# Design review: a minibinder for a Sphingomonadales antitoxin

The target is a toxin-antitoxin system antitoxin component family protein from Sphingomonadales.

Target sequence: MSVERIQELLGGEGLTGPLHNERDIVRLVRRGLPTQAVDHFLSTSGISFNALEPKVLSLRTFKRRKKLEQLLEQDESDRMLRVVGIVAAAEETFGSAEKAQEWLNRCSRALDGETPIAMADTDRGARAVEALLGRIGHGIAA

Starting binder: MTIEEIKKEFIELAEDYAKNGGSMTDEQYQAAVERMFELREMFVPQASSEADKEFIKYMIDVFGKVN

A model of the two together, with the target as the first chain:
């Protein structure tokens, strides 16, 4: 996974601060994502808010935070960063943002009929998606 | 297996999945997917031409569809 791509998907350094490594991502999650970073992610990735709701992020809560100019809470930001990380990993695996978006929104038989995005509501679910992407891409770098 | 034999079998599996995947049992599905991965393991060490590299991209697309 590319930390650079994660920063780009979230609207760049101006919205996330500089991200160089996983420790910076941890700090970002603890600090809380601005709603503008989520908006940028949705517009750039082609992921709809419906794909996140309700397991990753509630629309009602998101709209309230946007109106009040609040950062996302730590748990909300953590789930969002899991989704963004999965998008970045899928883009790397398929070599195309379009192909990644198609895969991310499709129900996966390997994931017992869940979409990859829906799996990101838990750490274990996100790890399962990452393992599946690793299997899909394994041996290709050779 | 030769490069051409691997490509042929992989394409046949991919086309069969596209036509019949919805009616596959879990056992049939797992066997097909495992064979596809096995074919990739045989293909990648032999792949050298630009056409072979393009076929690897095709394999990734199929793996996305079946997984």
């Amino acid at each position: 996974m590319s930390v650079e791509r994660i920063q780009e998907l979230l609207g760049g350094e101006g919205l996330t601060g500089p991200l160089h490594n996983e420790r910076d991502i941890v700090r970002l999650v603890r600090r809380g994502l601005p709603t503008q970073a989520v908006d940028h992610f949705l517009s750039t990735s082609g992921i709809s808010f419906n794909a996140l709701e309700p397991k990753v992020l509630s629309l009602r809560t998101f709209k309230r935070r946007k109106k009040l100019e609040q950062l996302l809470e730590q748990d909300e930001s953590d789930r969002m960063l899991r989704v963004v990380g999965i998008v970045a990993a899928a883009e790397e695996t398929f070599g195309s943002a379009e192909k990644a978006q198609e895969w991310l929104n499709r129900c996966s038989r390997a994931l017992d009929g869940e979409t990859p995005i829906a799996m990101a509501d838990t750490d274990r679910g996100a790890r399962a998606v990452e393992a599946l992407l690793g299997r899909i891409g394994h041996g290709i770098a050779a | 297996m030769t490069i051409e034999e691997i490509k042929k079998e992989f394409i046949e599996l991919a086309e069969d999945y596209a036509k019949n995947g919805g009616s596959m049992t879990d056992e049939q599905y797992q066997a097909a997917v495992e064979r596809m991965f096995e074919l990739r393991e045989m293909f990648v060490p032999q792949a050298s031409s630009e056409a072979d590299k393009e076929f690897i991209k095709y394999m990734i697309d199929v793996f996305g569809k079946v997984n």

All structures and effects described here are computed predictions of the binding interface, not measurements.

## Helices 2 and 3 along the target's C-terminal end

The first mutant makes the change Phe63→Asn in binder helix 3, where the ring rests against target Ile136. The binder bearing it is predicted to stick far worse than the starting design. No reliable bound arrangement emerges, probably because a small polar amide is a poor partner for isoleucine.

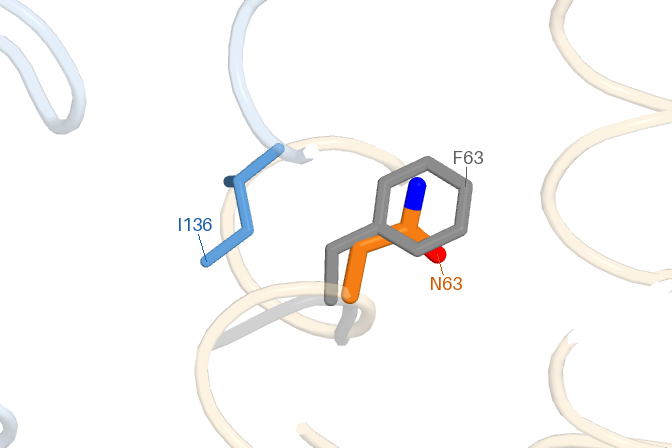
Phe63→Asn, overlaid on the earlier pose beside target Ile136, with the old side chain gray, the new one orange and the target blue. Throughout, dashed lines are the polar contacts of just the one model drawn; the text counts only contacts that most of the models share.

The next mutant combines Glu41→Asp, Ile60→Ser, Asp61→Leu and Lys65→Gly. Ile60 contacts target Phe94 and Ile140, Asp61 pairs with target Lys99, and the others graze the surface. This sequence is modelled to bind much more loosely. Ser60 loses Phe94, and Leu61 touches Lys99 without a salt bridge. Lost hydrophobic contact at position 60 is a plausible cause, though not isolated.

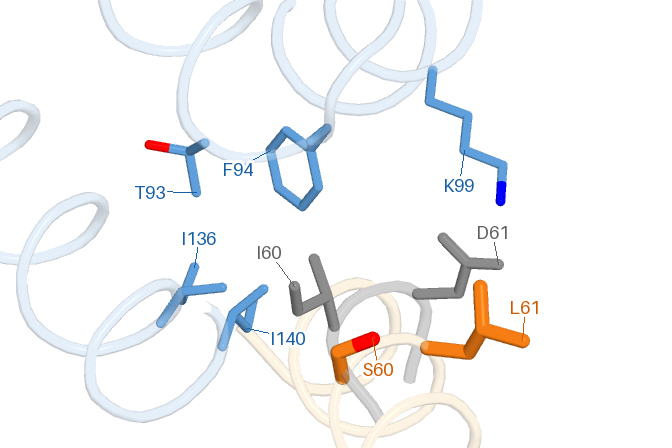
Ile60→Ser and Asp61→Leu, with target Phe94, Lys99 and Ile140.

Arg40→Leu, Glu41→Thr and Ile56→Met come together. Arg40 hydrogen-bonds to the target backbone at Arg135, Ile136 and His138, Glu41 brushes His138, and Ile56 meets target Ile140. Introduced into the starting design, they produce a large predicted loss in binding. The binder finds no dependable placement, perhaps because leucine cannot donate hydrogen bonds to the carbonyls where the target's helix ends.

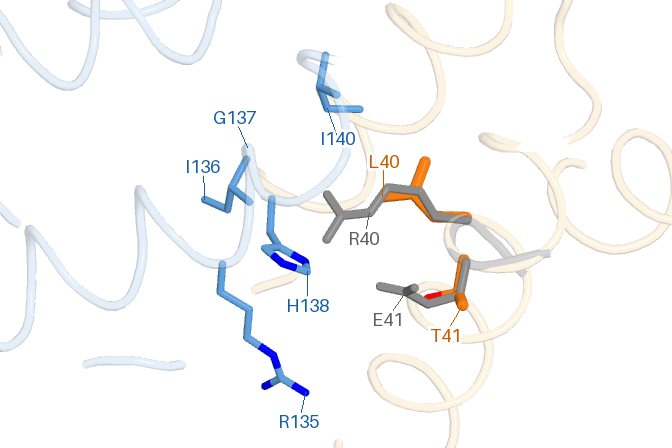
Arg40→Leu and Glu41→Thr, overlaid on the earlier pose, with target Arg135, Ile136 and His138.

Asp61→Tyr alone replaces the salt-bridge partner of target Lys99. According to the prediction, the binder is about as good at holding the target as before. Tyr61 makes no lasting contact, which suggests the bridge is dispensable. The starting design stays in place.

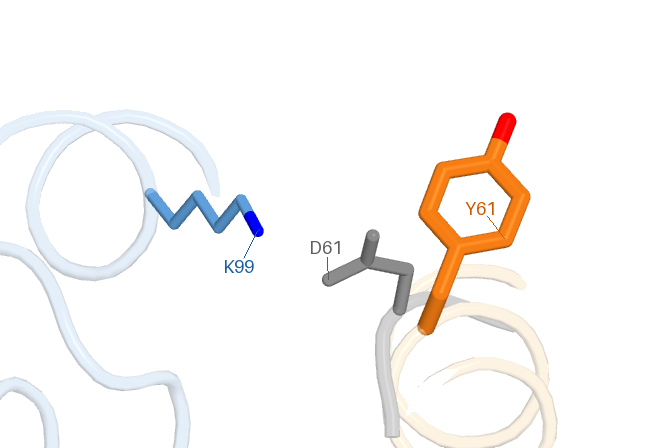
Asp61→Tyr beside target Lys99.

Met24→Phe, Val44→Gln and Lys57→Arg follow. The Met24 backbone bonds to target Arg109, Val44 skims target Gly139, and Lys57 has no regular partner. This binder is expected to stick better than the starting design, and becomes the best design so far. Phe24 keeps the backbone bond, Gln44 lies against Gly139 and bonds to the backbone of target His138, and Arg57 reaches that of target Thr93. The new bonds may help, but no single change can be credited.

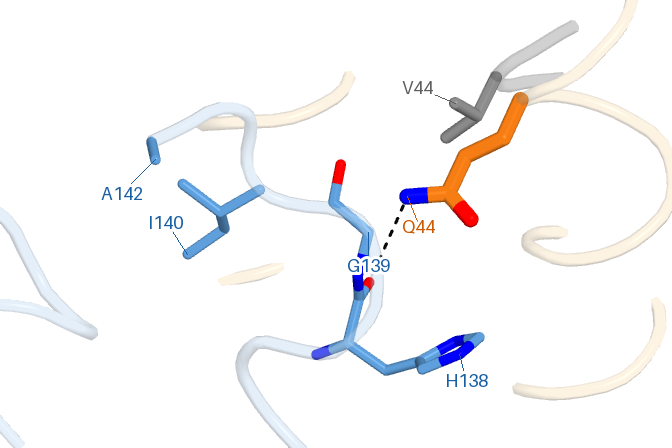
Val44→Gln, with target His138, Gly139 and Ile140.

Another mutant joins Ser23→Lys and Gly64→Ala to the reversions Gln44→Val and Arg57→Lys, which replace those new bonding residues. Ser23 has no stable contact, while the Gly64 backbone bonds to target Trp103 and Arg106. The sequence binds with essentially unchanged computed tightness and is not kept. The bonds to target His138, Thr93 and Trp103 from these positions disappear, but Ala64 meets target Phe94, so gains and losses may cancel.

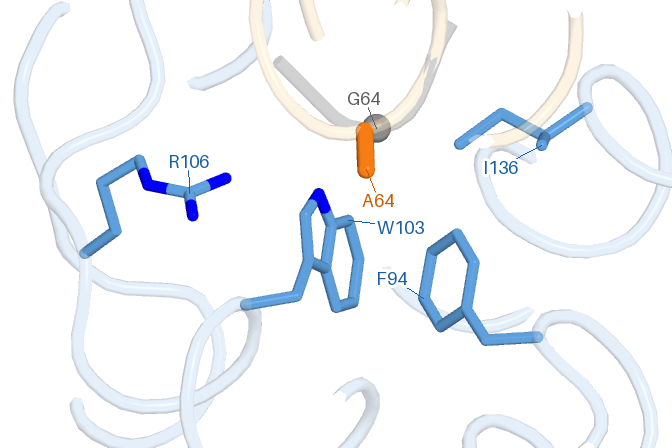
Gly64→Ala, with target Phe94, Trp103 and Arg106.

## Helix 2 and the target's Arg135 to Gly139 segment

Glu27→Ala, Arg40→Lys, Phe43→Leu and Phe63→Leu are made together. Of the old residues, only Arg40, on the target backbone, and Phe63, on target Ile136, make consistent contact. In the best design so far, these changes produce a predicted gain in binding, and all are carried forward. Lys40 keeps the backbone bonds without leaning on target His138. Leu63 still meets Ile136, now joined by binder Phe37 and Ile60. Smaller side chains may let their neighbours settle closer.

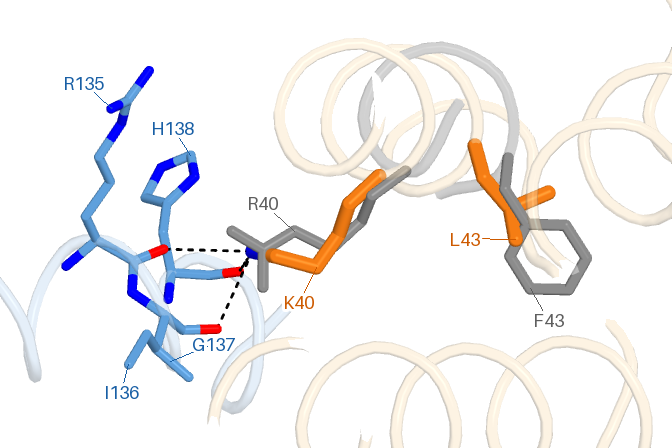
Arg40→Lys and Phe43→Leu, with target Arg135 to His138.

Phe37→Trp enlarges the ring lying against target Arg135 and Ile136. The prediction makes this binder far worse at holding the target. Trp37 retains only Arg135, suggesting that indole is too bulky to sit as phenylalanine does.

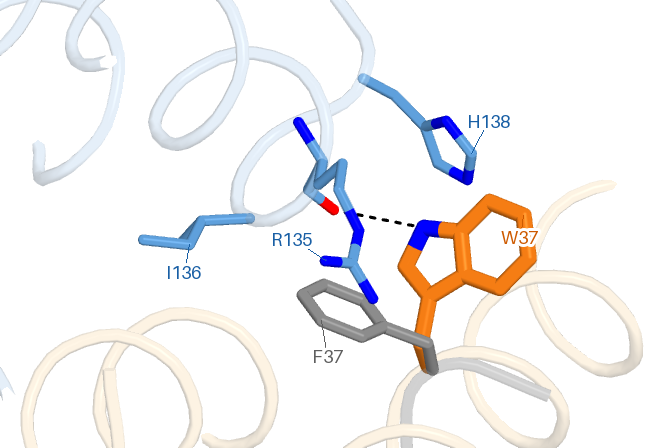
Phe37→Trp, with target Arg135, Ile136 and His138.

Gln44→Val alone removes an amide that hydrogen-bonds to target His138 and adjoins Gly139. The resulting binder is predicted to stick better than the best design so far, and takes its place. Val44 and binder Ile56 both rest on Gly139. A close nonpolar fit seems worth more here than hydrogen bonds, so the earlier gain that included Gln44 may have come from its companion changes.

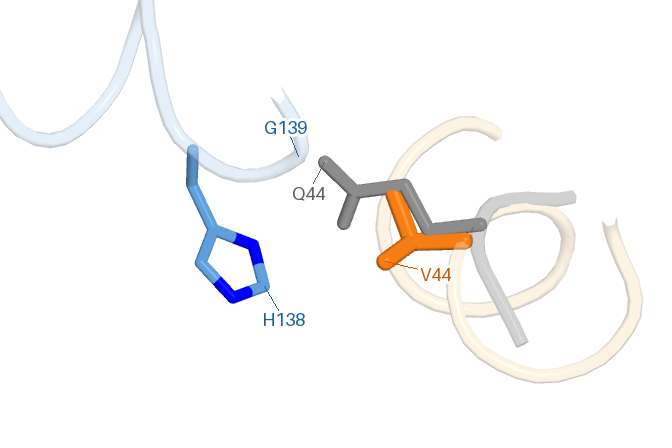
Gln44→Val, with target His138 and Gly139.

Lys40→Arg restores the original donor to the target backbone at Arg135, Ile136 and His138. This sequence is computed to bind more loosely, so Lys40 stays. Arginine bonds to the same residues and leans on His138 again, but binder Phe37 and Ile60 lose target Ile136, and binder Ile56 loses target Gly139. The broader guanidinium group probably disturbs the surrounding packing.

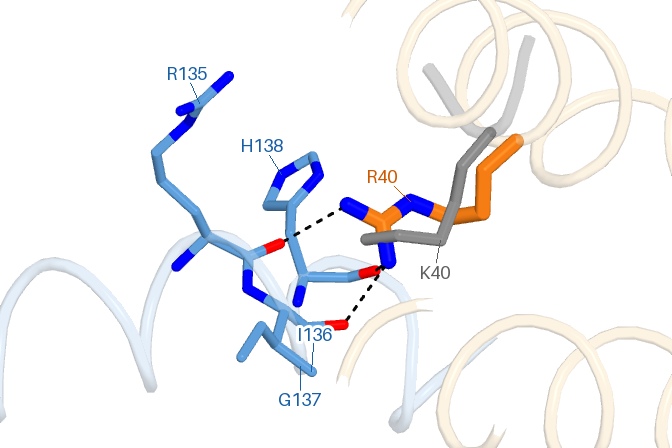
Lys40→Arg, with target Arg135 to His138.

## Around target Ile136 and the Arg106 to Ala110 loop

Thr25→Ser, Lys53→Leu, Leu63→Phe and Asn67→Leu form the next mutant. Thr25 grazes target Arg109, Lys53 has no settled partner, and Leu63 meets target Ile136. Asn67 touches target Ala110 and Leu132, and its backbone bonds to target Ser108. The changes produce no clear net shift in predicted binding and are set aside. The Ser25 backbone bonds to Arg109, and Phe63 and Leu67 both contact Ile136. Losses elsewhere, including binder Gly64's bond to target Trp103, may offset the additions.

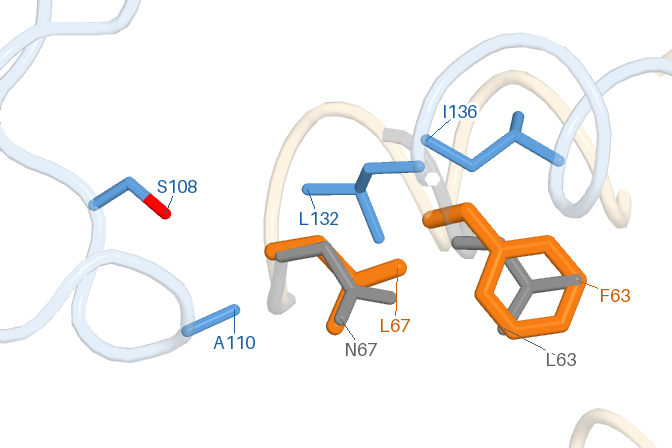
Asn67→Leu and Leu63→Phe, with target Ser108, Ala110, Leu132 and Ile136.

Phe37→Asp, Leu63→Phe and Gly64→Asp alter side chains covering target Ile136 and the glycine bonded to target Trp103 and Arg106. According to the prediction, they leave the binder much worse at holding the target. No trustworthy complex forms. Since Phe63 is tolerated in other designs, the aspartates are the likelier cause, each bringing charge near a nonpolar surface.

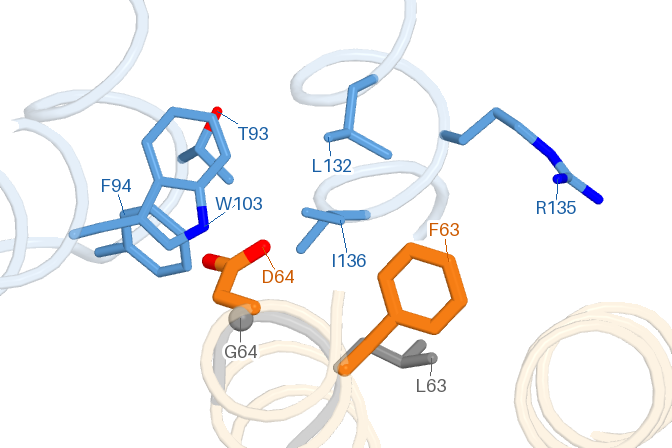
Gly64→Asp and Leu63→Phe, overlaid on the earlier pose, with target Phe94, Trp103 and Ile136.

Phe37→Gln, Arg57→Asn, Leu63→Trp and Asn67→Phe are combined. Arg57 bonds to the target backbone at Thr93 and Phe94, while the others cover target Leu132, Arg135 and Ile136 between them. This binder is expected to stick far worse than the best design so far. Trp63 and Phe67 reach Ile136, but Gln37 hardly meets Arg135, Asn57 disengages, and binder Glu34 loses its salt bridge to Arg135. Added aromatic bulk apparently cannot make up for those losses.

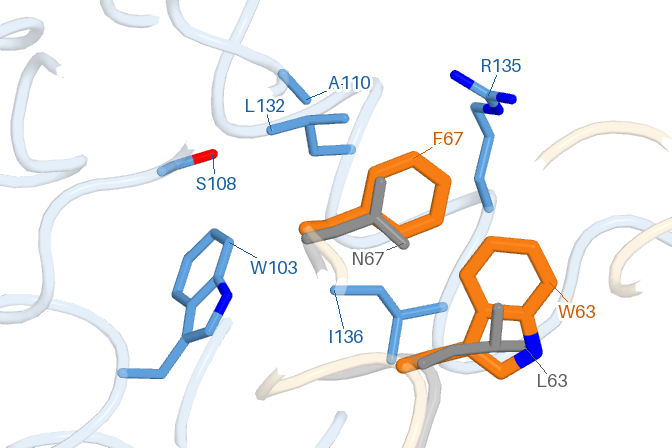
Asn67→Phe and Leu63→Trp, with target Leu132, Arg135 and Ile136.

Phe24→Met, Gln30→Glu, Lys40→Gln and Arg57→Lys come next. The Phe24 backbone bonds to target Arg109, Gln30 has no persistent contact, and Lys40 and Arg57 engage the target backbone. The sequence is modelled to bind far more loosely. Its placement is too uncertain to show contacts. Met24 and Lys57 both occur in the starting design, so suspicion falls on the lost positive charge at position 40, though Glu30 could contribute.

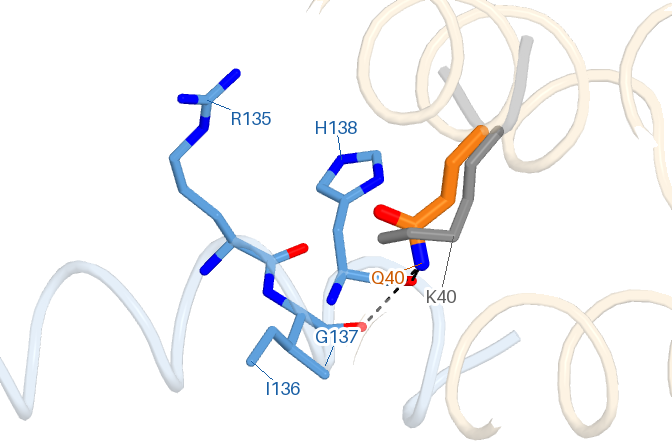
Lys40→Gln, overlaid on the earlier pose, with target Arg135 to His138.

Another mutant carries Gly21→Tyr, Phe37→Glu, Gly64→Asp and Lys65→Glu. Gly21 bonds to target Arg109 and Gly64 to target Trp103 and Arg106, which Lys65 brushes; Phe37 covers target Arg135 and Ile136. Together the changes produce a large loss in computed binding. No reliable complex results. Acidic residues at positions 37 and 64 are again suspects, although neither is tested alone.

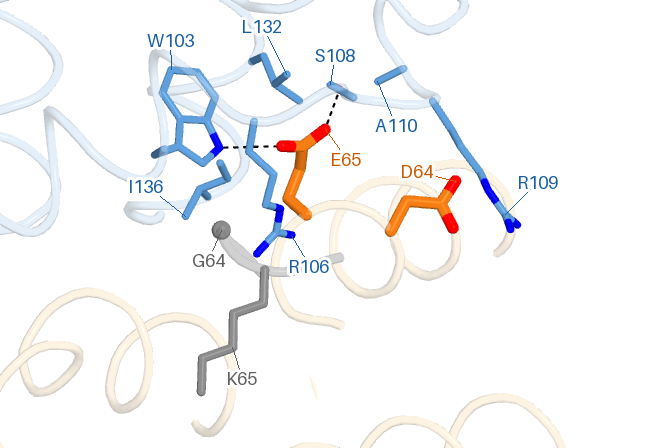
Lys65→Glu and Gly64→Asp, overlaid on the earlier pose, with target Trp103, Arg106 and Arg109.

Asn67→Leu alone changes the binder's terminal residue, which contacts target Ser108, Ala110 and Leu132. In the prediction, the binder is no better or worse at holding the target, and Asn67 stays. Leu67 keeps the backbone bond to Ser108 and shifts onto target Ile136. That contact may be offset by lost bonds from binder Gly21 to target Arg109 and from binder Gly64 to target Trp103.

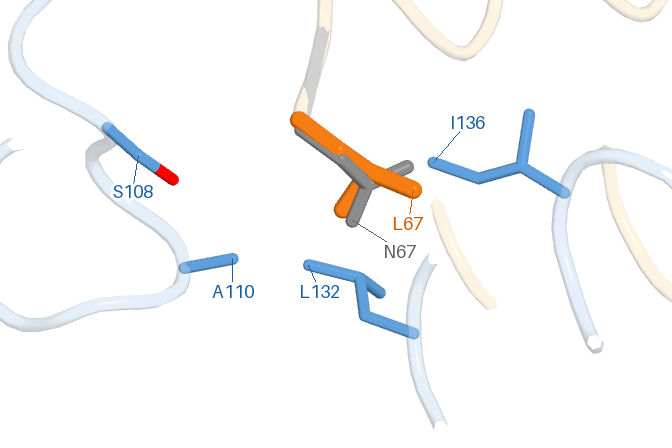
Asn67→Leu, with target Ser108, Ala110, Leu132 and Ile136.

## The whole interface

The best design overall is: MTIEEIKKEFIELAEDYAKNGGSFTDAQYQAAVERMFELKEMLVPQASSEADKEFIRYMIDVLGKVN

It carries Met24→Phe, Glu27→Ala, Arg40→Lys, Phe43→Leu, Lys57→Arg and Phe63→Leu. It is predicted to bind far better than the starting design, with a confidently modelled interface.

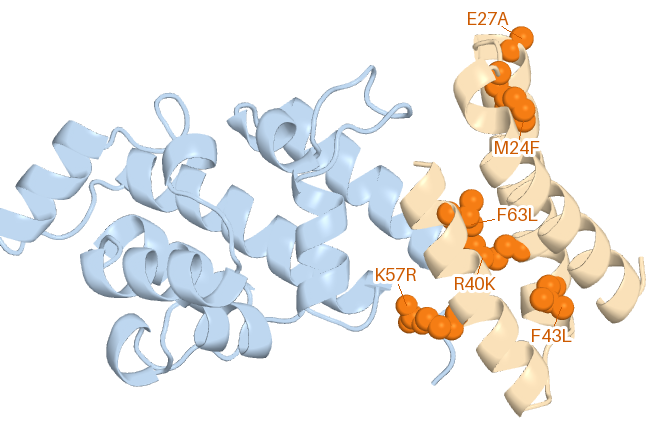
The final complex, with the target pale blue, the binder pale orange and side chains that differ from the start as orange spheres.

The predictions favor a binder that surrounds target Ile136 with well-fitted hydrophobic side chains: phenylalanine at 37, isoleucine at 60 and leucine at 63, where phenylalanine is also tolerated. They favor a positive donor at 40 for the target backbone at Arg135, Ile136 and His138, with lysine ahead of arginine, and valine over glutamine at 44 against target Gly139.

Around this core, binder Arg57 bonds to the target backbone at Thr93 and Phe94, binder Glu34 pairs with target Arg135, and binder Gly21, Phe24, Asp26 and Tyr29 hold target Arg109, though the separate value of these contacts is untested. Position 64 appears best kept small, while 61 accepts tyrosine and 67 leucine. The predictions argue against tryptophan at 37 and asparagine at 63 and, on the weaker evidence of combined changes, against polar residues at 37 or 60, neutral ones at 40 and aspartate at 64.